How a nanobody settles onto a phosphotransferase: a question-and-answer walk

The target is an aminoglycoside phosphotransferase from Micromonosporaceae, possibly one domain of it, and the binder is a nanobody. Everything said here about structure or binding is a computer's prediction, with no laboratory measurement behind it, so whether any of these designs really binds is unknown.

Target sequence: MGDLAWRHFPEAREQIADLVCTELQRAIDADRTPQPVDQFEYAVHAVGPLVRELGLVDLDRDLVRRFGLFCRDLLGYTGPDAYDVSYVLGMYVLDGLDGAPVVRAIRQVDPGLIDLVRARYPGMWVEE
Starting nanobody: EVQLVESGGGLVQAGGSLRLSCVASGIFSGLLAMAWYRQPPGNERDWVATISLSSTKFADSVKGRFTVSRDNAKNTLYLQMNSLEPEDTATYYCWDFLRDIWGQGTLVTVSS

In silico complex, binder last:
């Protein structure tokens, strides 16, 4: 999740760097091996906050397009942690958008993403 | 897909120097945070050095002898090793924290 968020959301790079550098500092201070940042941390602190602002003031068509690419790349991932990545995306990013103006913005710009989310997460984004 | 490839290892006399390189190939999204680790023969991987945006940190055993730098235009991380000791004998690995990927390693042997 972190690498894809870094690629698609330059706006989130400062927050992503903060997550990574915080873990590195904690591990150094504790004289232990650093751990990879948890997928949940990227979702909650970098991606979710950015995407929740999409439809509040102005329609940002470019951000919606990049979010659509981000979701498709995550859901197309078939590596060992594909289930965990899909779960984190749904639970900590997509579910938080349900019933928000953001879903209306996504429907206007990328209606195919609505269909993808509904297919992969039954019961999600059923309201318009 | 990103791959990490280490190079520059070899046999060196105690007191000598080597420079290791770690080249990131594949998709260019930039280097954020990288580390050098080493695995001495028959031992676990030990942290050597970390480089992030503008910060570097070193294990106490290598402070003052090793330096880390990077060339973002080439997506390359460097480890300059000076005043090498036999205890520095290990396979050296680079690790990309953002992507959670490791290189294949390069062997450094320091003879007395």
């Amino acid at each position: 999740m972190g690498d894809l968020a870094w690629r698609h959301f330059p706006e989130a790079r400062e927050q992503i760097a903060d997550l990574v550098c915080t873990e590195l500092q904690r591990a150094i201070d504790a004289d232990r091996t650093p751990q990879p940042v948890d997928q949940f941390e990227y979702a909650v602190h970098a991606v979710g906050p950015l995407v929740r602002e999409l439809g509040l003031v102005d329609l940002d068509r470019d951000l919606v397009r990049r979010f659509g690419l981000f979701c498709r790349d995550l859901l197309g991932y078939t590596g060992p942690d594909a289930y965990d990545v899909s779960y984190v995306l749904g639970m900590y990013v997509l579910d938080g958008l349900d019933g928000a103006p953001v879903v209306r913005a996504i429907r206007q710009v990328d209606p195919g993403l609505i269909d993808l989310v509904r297919a992969r997460y039954p019961g999600m984004w059923v309201e318009e | 897909e990103v791959q990490l490839v280490e190079s520059g290892g070899g046999l060196v006399q105690a007191g000598g120097s080597l420079r290791l390189s770690c080249v990131a190939s594949g998709i260019f999204s930039g280097l954020l945070a990288m580390a050098w680790y080493r695995q001495p023969p028959g031992n676990e991987r030990d942290w050597v050095a970390t480089i992030s945006l503008s910060s570097t940190k070193f294990a106490d055993s290598v402070k003052g002898r090793f330096t880390v730098s990077r060339d973002n235009a080439k997506n390359t991380l460097y480890l300059q090793m000076n005043s090498l000791e036999p205890e520095d004998t290990a396979t050296y690995y680079c690790w990309d924290f953002l992507r959670d990927i490791w290189g294949q390693g390069t062997l450094v042997t320091v003879s007395s």

Residues are numbered sequentially along each chain, so antibody numbering schemes do not apply. In the starting model, CDR3 does much of the work. The binder's L98 rests among target residues G2, D3, W6 and Y42, its F97 reaches V20, L24 and P34, and its R99 forms a salt bridge with the target's D3. Next to them, D100 lies against P36. From CDR1, L32 covers W6, A17 and V20, while K57 in CDR2 lies along I28. Each mutant below starts from the best design so far, and its mutations are kept only if it ranks better.

1. Q: Take A33P + L98A, one mutation in CDR1 and one in CDR3. Does the mutant improve on the starting design?
A: No, it is inferior by the score, and the start remains the best design so far. L98 had filled a pocket lined by G2, D3, W6 and Y42, whereas A33 only grazed V20 and L24. The model finds no reliable placement for the mutant. Alanine is probably too small to replace leucine's greasy contact, though P33 may share the blame.

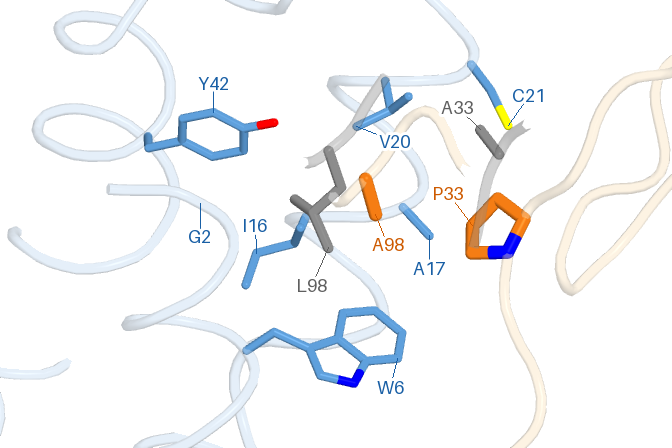
L98A and A33P near target residues G2, W6, A17, V20 and Y42, with the old side chains gray, the new ones orange and the target's residues blue. Throughout, dashed lines are the polar contacts of just the one model drawn; the text goes by what most predictions agree on, which may be fewer bonds.

2. Q: S52M + L98Q changes CDR2 and CDR3. What happens when position 98 keeps its length but becomes polar?
A: Predicted affinity falls, so neither mutation is kept. S52 had made only slight contact with C21, but L98 was well packed against G2, D3, W6 and Y42. Again no dependable pose emerges. A likely reason is that glutamine's polar end suits this largely greasy pocket poorly.

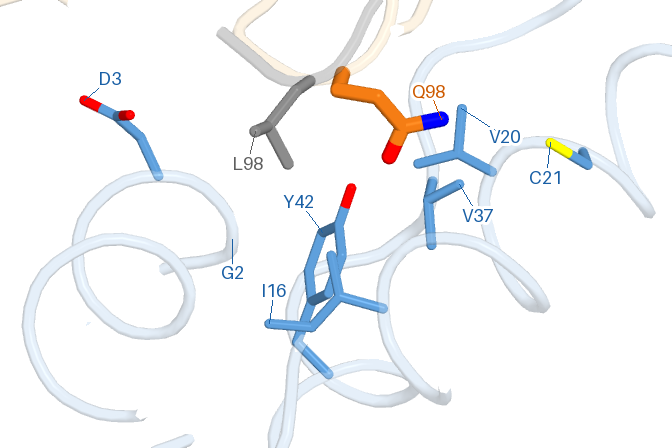
L98Q laid onto the earlier design's pose, with target residues G2, D3, V20 and Y42.

3. Q: K57F + D100R puts an aromatic ring in CDR2 and reverses a charge in CDR3. Is this mutant stronger or weaker?
A: It is predicted to bind more tightly and becomes the best design so far, carrying both mutations forward. F57 keeps the contact with I28 and adds Q25. R100 still lies on P36, but now also reaches Q39, hydrogen-bonds to the backbone of V37 and forms a salt bridge with the target's D81. The opposite charges plausibly help, though the two mutations are not separated.

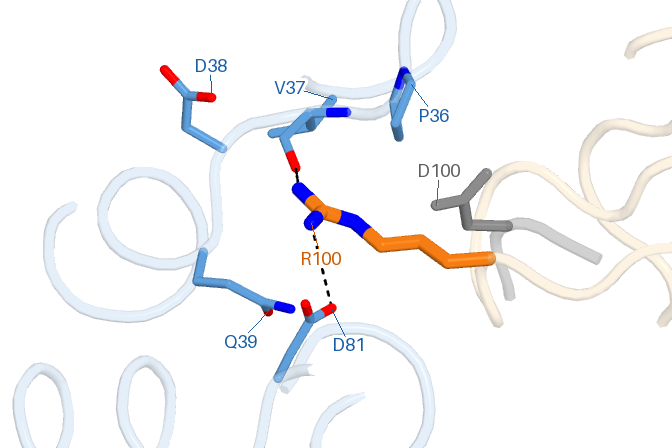
D100R beside target residues P36, V37, Q39 and D81.

4. Q: L32E + R100Q places an acid in CDR1 and removes the new arginine's charge. How does it fare?
A: Far worse: the mutant is heavily inferior by the score, and the best design so far stands. L32 had packed on W6, A17 and V20, and R100 had paired with D81. Neither replacement is placed with confidence. Glutamine carries no charge to pair with D81, and that may be part of the loss.

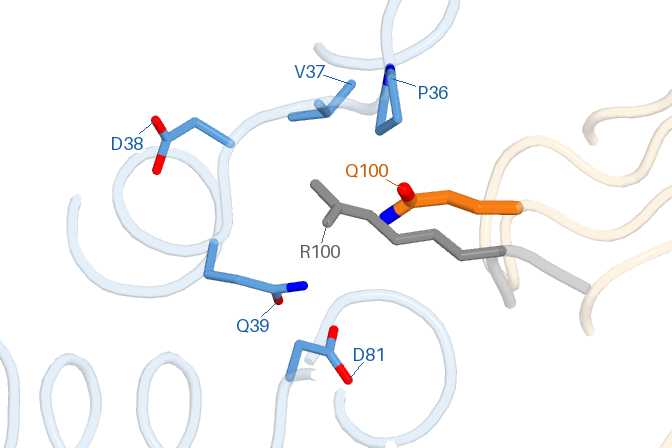
R100Q beside target residues P36, V37, Q39 and D81.

5. Q: S54D + R99A adds an acid in CDR2 and takes a positive charge out of CDR3. Does it matter?
A: Hardly: the mutant scores about level with the best design so far, which is retained. Position 54 has no lasting contact with the target before or after. R99 loses its salt bridge with D3, yet A99 still touches D3, and L98 gains contact with I16. The salt bridge may therefore contribute little overall, unless S54D is masking its loss.

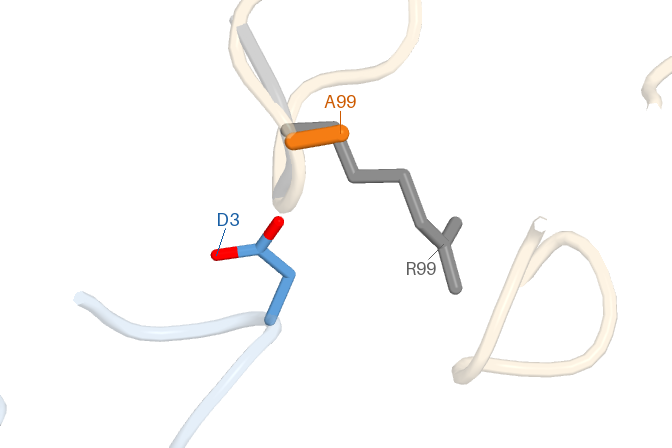
R99A beside target residue D3.

6. Q: F57V + L98V trims two side chains, in CDR2 and CDR3. Can smaller greasy residues hold the site?
A: Predicted affinity falls sharply, and both mutations are dropped. F57 had covered Q25 and I28, while L98 had filled its place among G2, D3, W6 and Y42. The modelled pose is no longer trustworthy. Valine is greasy but smaller than either residue it replaces, so lost bulk is a reasonable suspect.

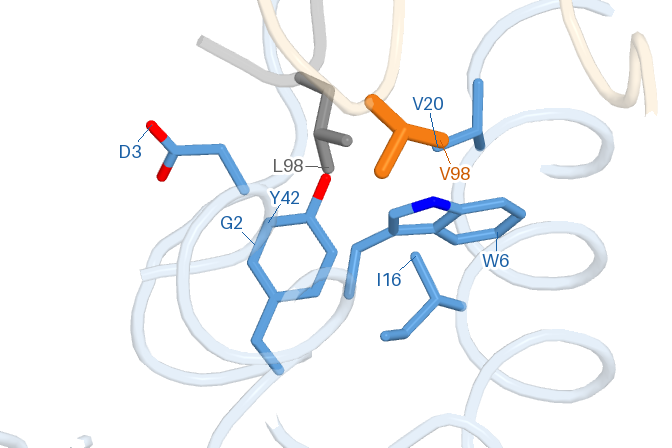
L98V beside target residues G2, D3, W6, V20 and Y42.

7. Q: F28L + F97L swaps an aromatic ring for leucine in both CDR1 and CDR3. Is leucine close enough?
A: Not here; the mutant is predicted to bind much more weakly and is set aside. F28 had rested on the target's R7, and F97 on L24, P34 and Q35. Neither leucine settles in a confident pose. Losing two flat aromatic faces may explain this, but the pair cannot show which one matters more.

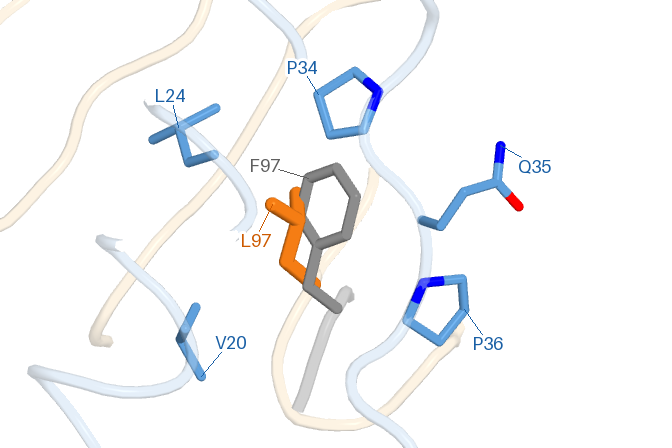
F97L beside target residues L24, P34, Q35 and P36.

8. Q: S29K + F97V brings a positive charge to CDR1 and a small greasy residue to CDR3. What is the result?
A: The mutant is far inferior by the score, so the best design so far is unchanged. S29 had used its backbone to hydrogen-bond to W6, and F97 had packed on L24, P34 and Q35. No reliable pose remains. Valine probably offers too little surface where phenylalanine lay, although S29K is not cleared of blame.

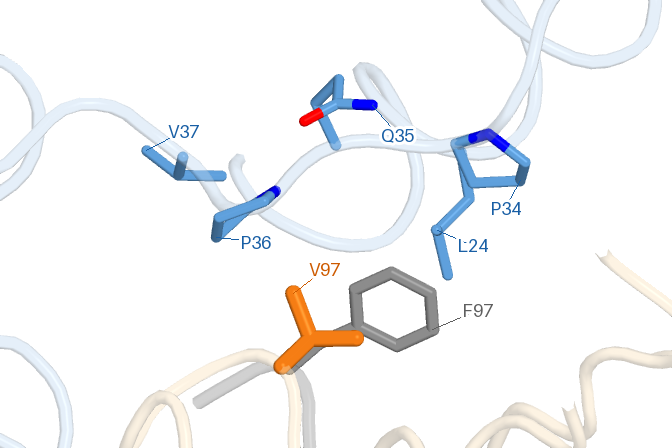
F97V laid onto the earlier design's pose, with target residues L24, P34, Q35 and P36.

9. Q: S29Y + L98G enlarges a CDR1 residue and strips a CDR3 residue of its side chain. Better or worse?
A: Much worse, with a large drop in predicted affinity, and nothing is carried forward. S29 had made a backbone hydrogen bond to W6; L98 had packed on G2, D3, W6 and Y42. The model cannot place either new residue confidently. Glycine has no side chain to fill that pocket, which likely hurts.

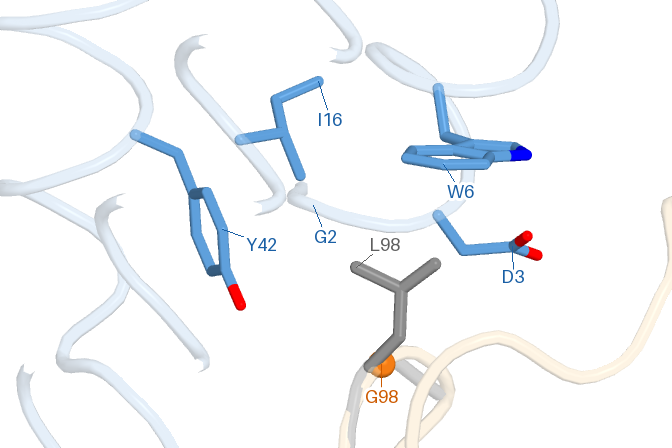
L98G laid onto the earlier design's pose, with target residues G2, D3, W6 and Y42.

10. Q: G30D + R99A adds an acid in CDR1 and tries the CDR3 alanine again, this time with a different partner. Does the partner change the story?
A: Yes, this mutant is superior by the score and becomes the best design so far, with D30 and A99 kept. D30 just grazes W6, where G30 had no steady contact. A99 stays against D3 without the former salt bridge, and L53 now packs on C21. These modest shifts do not clearly explain the gain, and G30D was never tested alone.

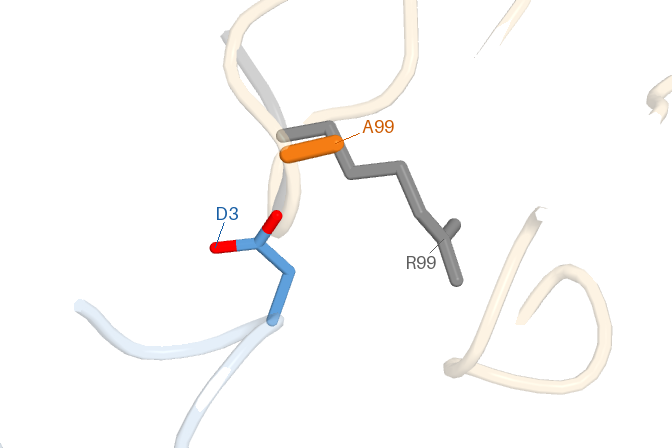
R99A beside target residue D3.

11. Q: F28Q + R100Y makes CDR1 more polar and trades arginine for an aromatic ring in CDR3. Is that a good bargain?
A: The mutant is predicted to bind more weakly, so F28 and R100 stay. Q28 packs on R7 and hydrogen-bonds to it, but loses D3 and the backbone hydrogen bond to W6. Y100 keeps P36, Q39 and the bond to V37's backbone, but not the salt bridge with D81. That missing charge pair is one plausible cost.

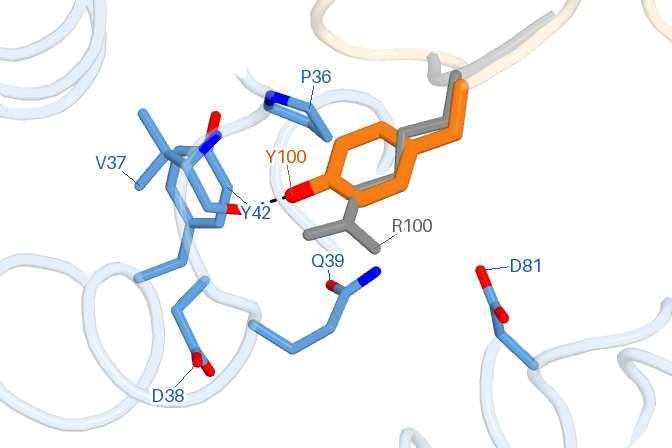
R100Y beside target residues P36, V37, Q39 and D81.

12. Q: A33L + R100N enlarges a CDR1 residue and shortens a CDR3 one. Where does this leave the design?
A: Far behind the best design so far, which keeps its place. A33 had made only light contact with V20 and L24, but R100 had joined P36, Q39, V37 and D81. No confident placement survives. Asparagine is shorter and uncharged, so it probably cannot replace arginine's link to D81; L33 may also interfere.

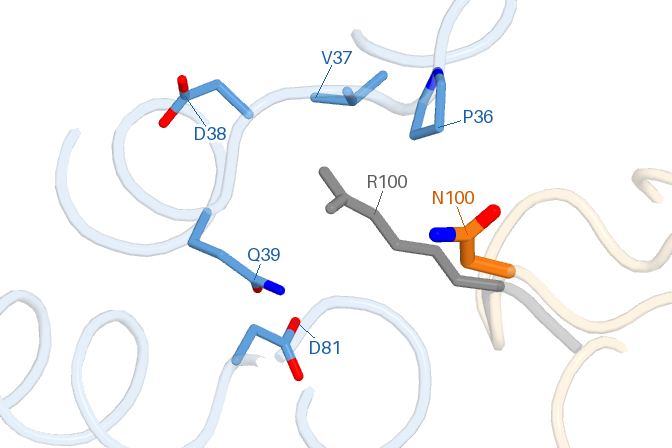
R100N beside target residues P36, V37, Q39 and D81.

13. Q: F28L + R100Y pairs leucine in CDR1 with tyrosine in CDR3. Does it hold up?
A: Predicted affinity falls by a wide margin, and neither mutation is retained. L28 only brushes W6, having lost D3, R7 and the backbone hydrogen bond. Y100 keeps P36 and the bond to V37's backbone but loses Q39 and D81, while L53 leaves C21. Leucine lacks phenylalanine's aromatic ring, a possible factor alongside the lost salt bridge.

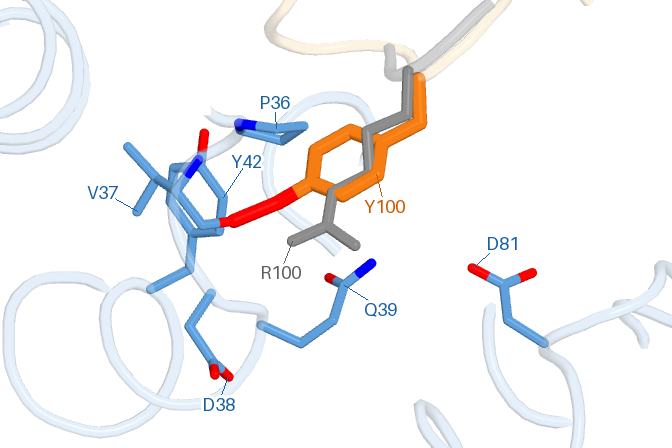
R100Y beside target residues P36, V37, Q39 and D81.

14. Q: F28W + F97L gives CDR1 a larger ring and CDR3 none. Do the two balance out?
A: They do not; the mutant is inferior by the score and goes no further. W28 packs on R7 but no longer on D3, and its backbone hydrogen bond to W6 is gone. L97 only skims L24 and P36, losing P34 and Q35, although F57 gains L24. The thinner contact at 97 is consistent with the loss of an aromatic face.

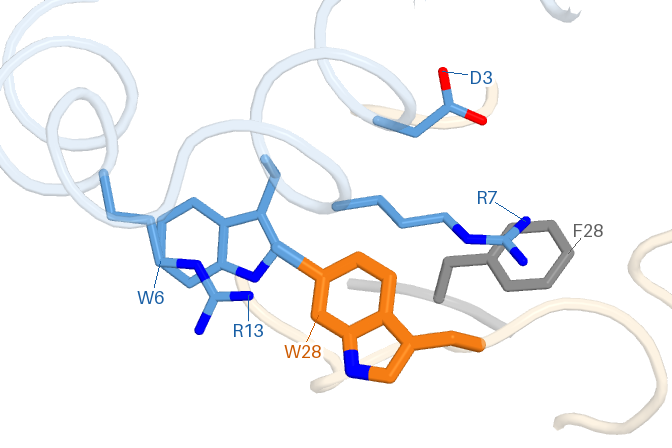
F28W beside target residues D3, W6 and R7, with the old binder laid onto the new pose.

15. Q: F28I + L53F moves aromatic character from CDR1 to CDR2. Can the new ring compensate?
A: Apparently not, as the mutant is predicted to bind far more weakly and is discarded. F53 does gain W6 and A17 while keeping C21, and F57 adds L24. But I28 has no steady contact, L32 loses A17 and F97 loses Q35. Losing the ring at 28 may outweigh the gains, so more contacts at one position need not mean a better design.

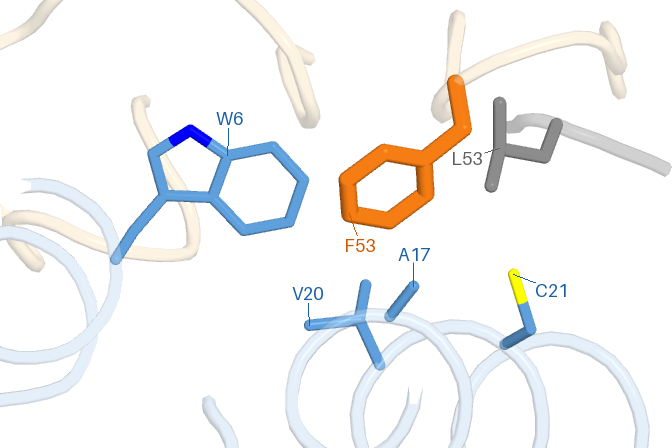
L53F beside target residues W6, A17, V20 and C21.

16. Q: A99G + R100Y alters two neighbors in CDR3. How does the pair do?
A: It ranks far below the best design so far, so A99 and R100 remain. G99 scarcely meets D3, and Y100 loses Q39 and the D81 salt bridge while keeping P36 and V37's backbone. D30 gains a hydrogen bond to W6, but the binder's D60 now lies near the target's like-charged D31. The lost charge pair with D81 is a likely contributor.

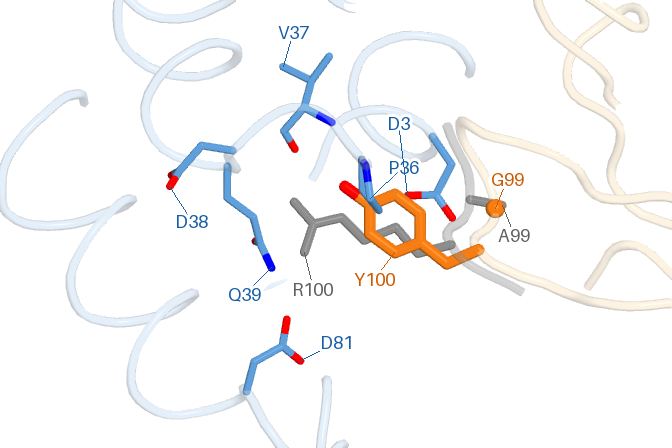
R100Y and A99G beside target residues D3, P36, V37, Q39 and D81.

17. Q: L32I + F97Y makes two conservative changes, one in CDR1 and one in CDR3. Can such small steps shift the ranking?
A: They can: predicted affinity rises, and I32 and Y97 join the best design so far. I32 keeps W6 but loses A17, while Y97 holds the same four neighbors as before, L24, P34, Q35 and P36. D30 gains a hydrogen bond to W6, and L53 loses C21. With contacts both won and lost, the reason for the improvement is unclear.

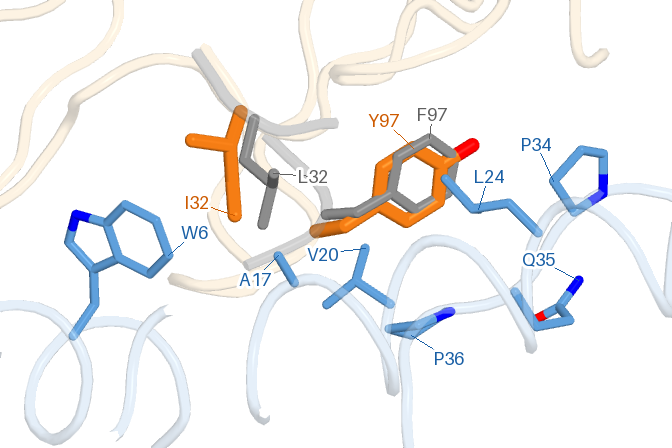
F97Y and L32I beside target residues W6, A17, L24, P34, Q35 and P36.

18. Q: I32N + R100H makes CDR1 polar and tries another ring in CDR3. What does the model say?
A: It puts this mutant far below the best design so far, which stays as it is. I32 had packed on W6, and R100 had contacted P36, Q39, V37's backbone and D81. Neither replacement finds a dependable pose. Polar asparagine probably suits the greasy face of W6 poorly, though R100H could be just as responsible.

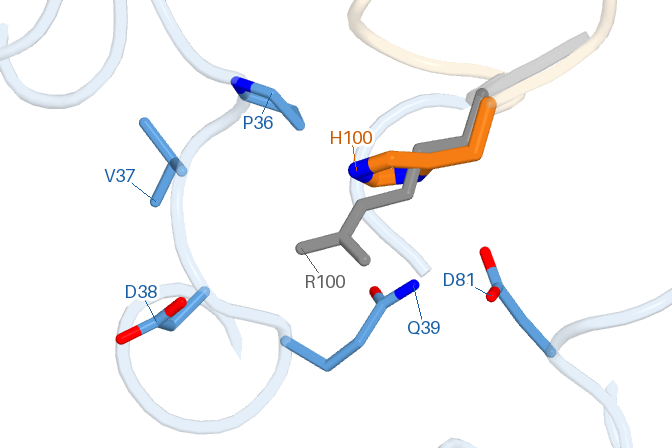
R100H laid onto the earlier design's pose, with target residues P36, V37, Q39 and D81.

The overall best is the mutant from paragraph 17, which ranks far better than the start. It carries G30D + L32I + K57F + F97Y + R99A + D100R.

Final nanobody: EVQLVESGGGLVQAGGSLRLSCVASGIFSDLIAMAWYRQPPGNERDWVATISLSSTFFADSVKGRFTVSRDNAKNTLYLQMNSLEPEDTATYYCWDYLARIWGQGTLVTVSS

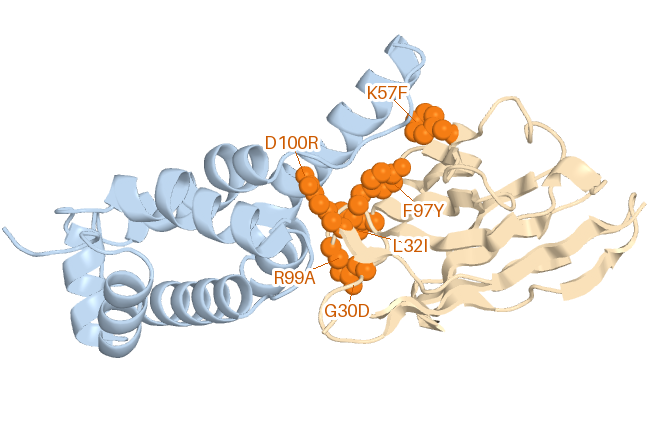
The whole final complex, target pale blue and binder pale orange, with the side chains that differ from the start as orange spheres.

What does this target want from a binder? The predictions favor a greasy CDR3 center flanked by an aromatic residue and a positive charge. Position 98 wants leucine beside G2, D3 and W6: alanine, glutamine, valine and glycine all appear in losing mutants. Position 97 wants an aromatic ring against L24 and the P34 to P36 loop; phenylalanine and tyrosine both serve, while mutants with leucine or valine lose. Position 100 favors arginine, which can pair with D81; glutamine, tyrosine, asparagine and histidine all accompany losses.

In CDR1, phenylalanine looks best at 28, and a greasy leucine or isoleucine at 32 suits W6, where an acid or asparagine is best avoided. In CDR2, phenylalanine at 57 covers Q25 and I28, and the one mutant with valine there loses. Position 99 tolerates alanine, so a salt bridge to D3 seems dispensable, but glycine appears only in a losing pair. Aspartate at 30 comes with a gain whose cause is unsettled. Because every mutant combines two mutations, these are leanings rather than proofs, and single mutations would be the cleanest way to test them.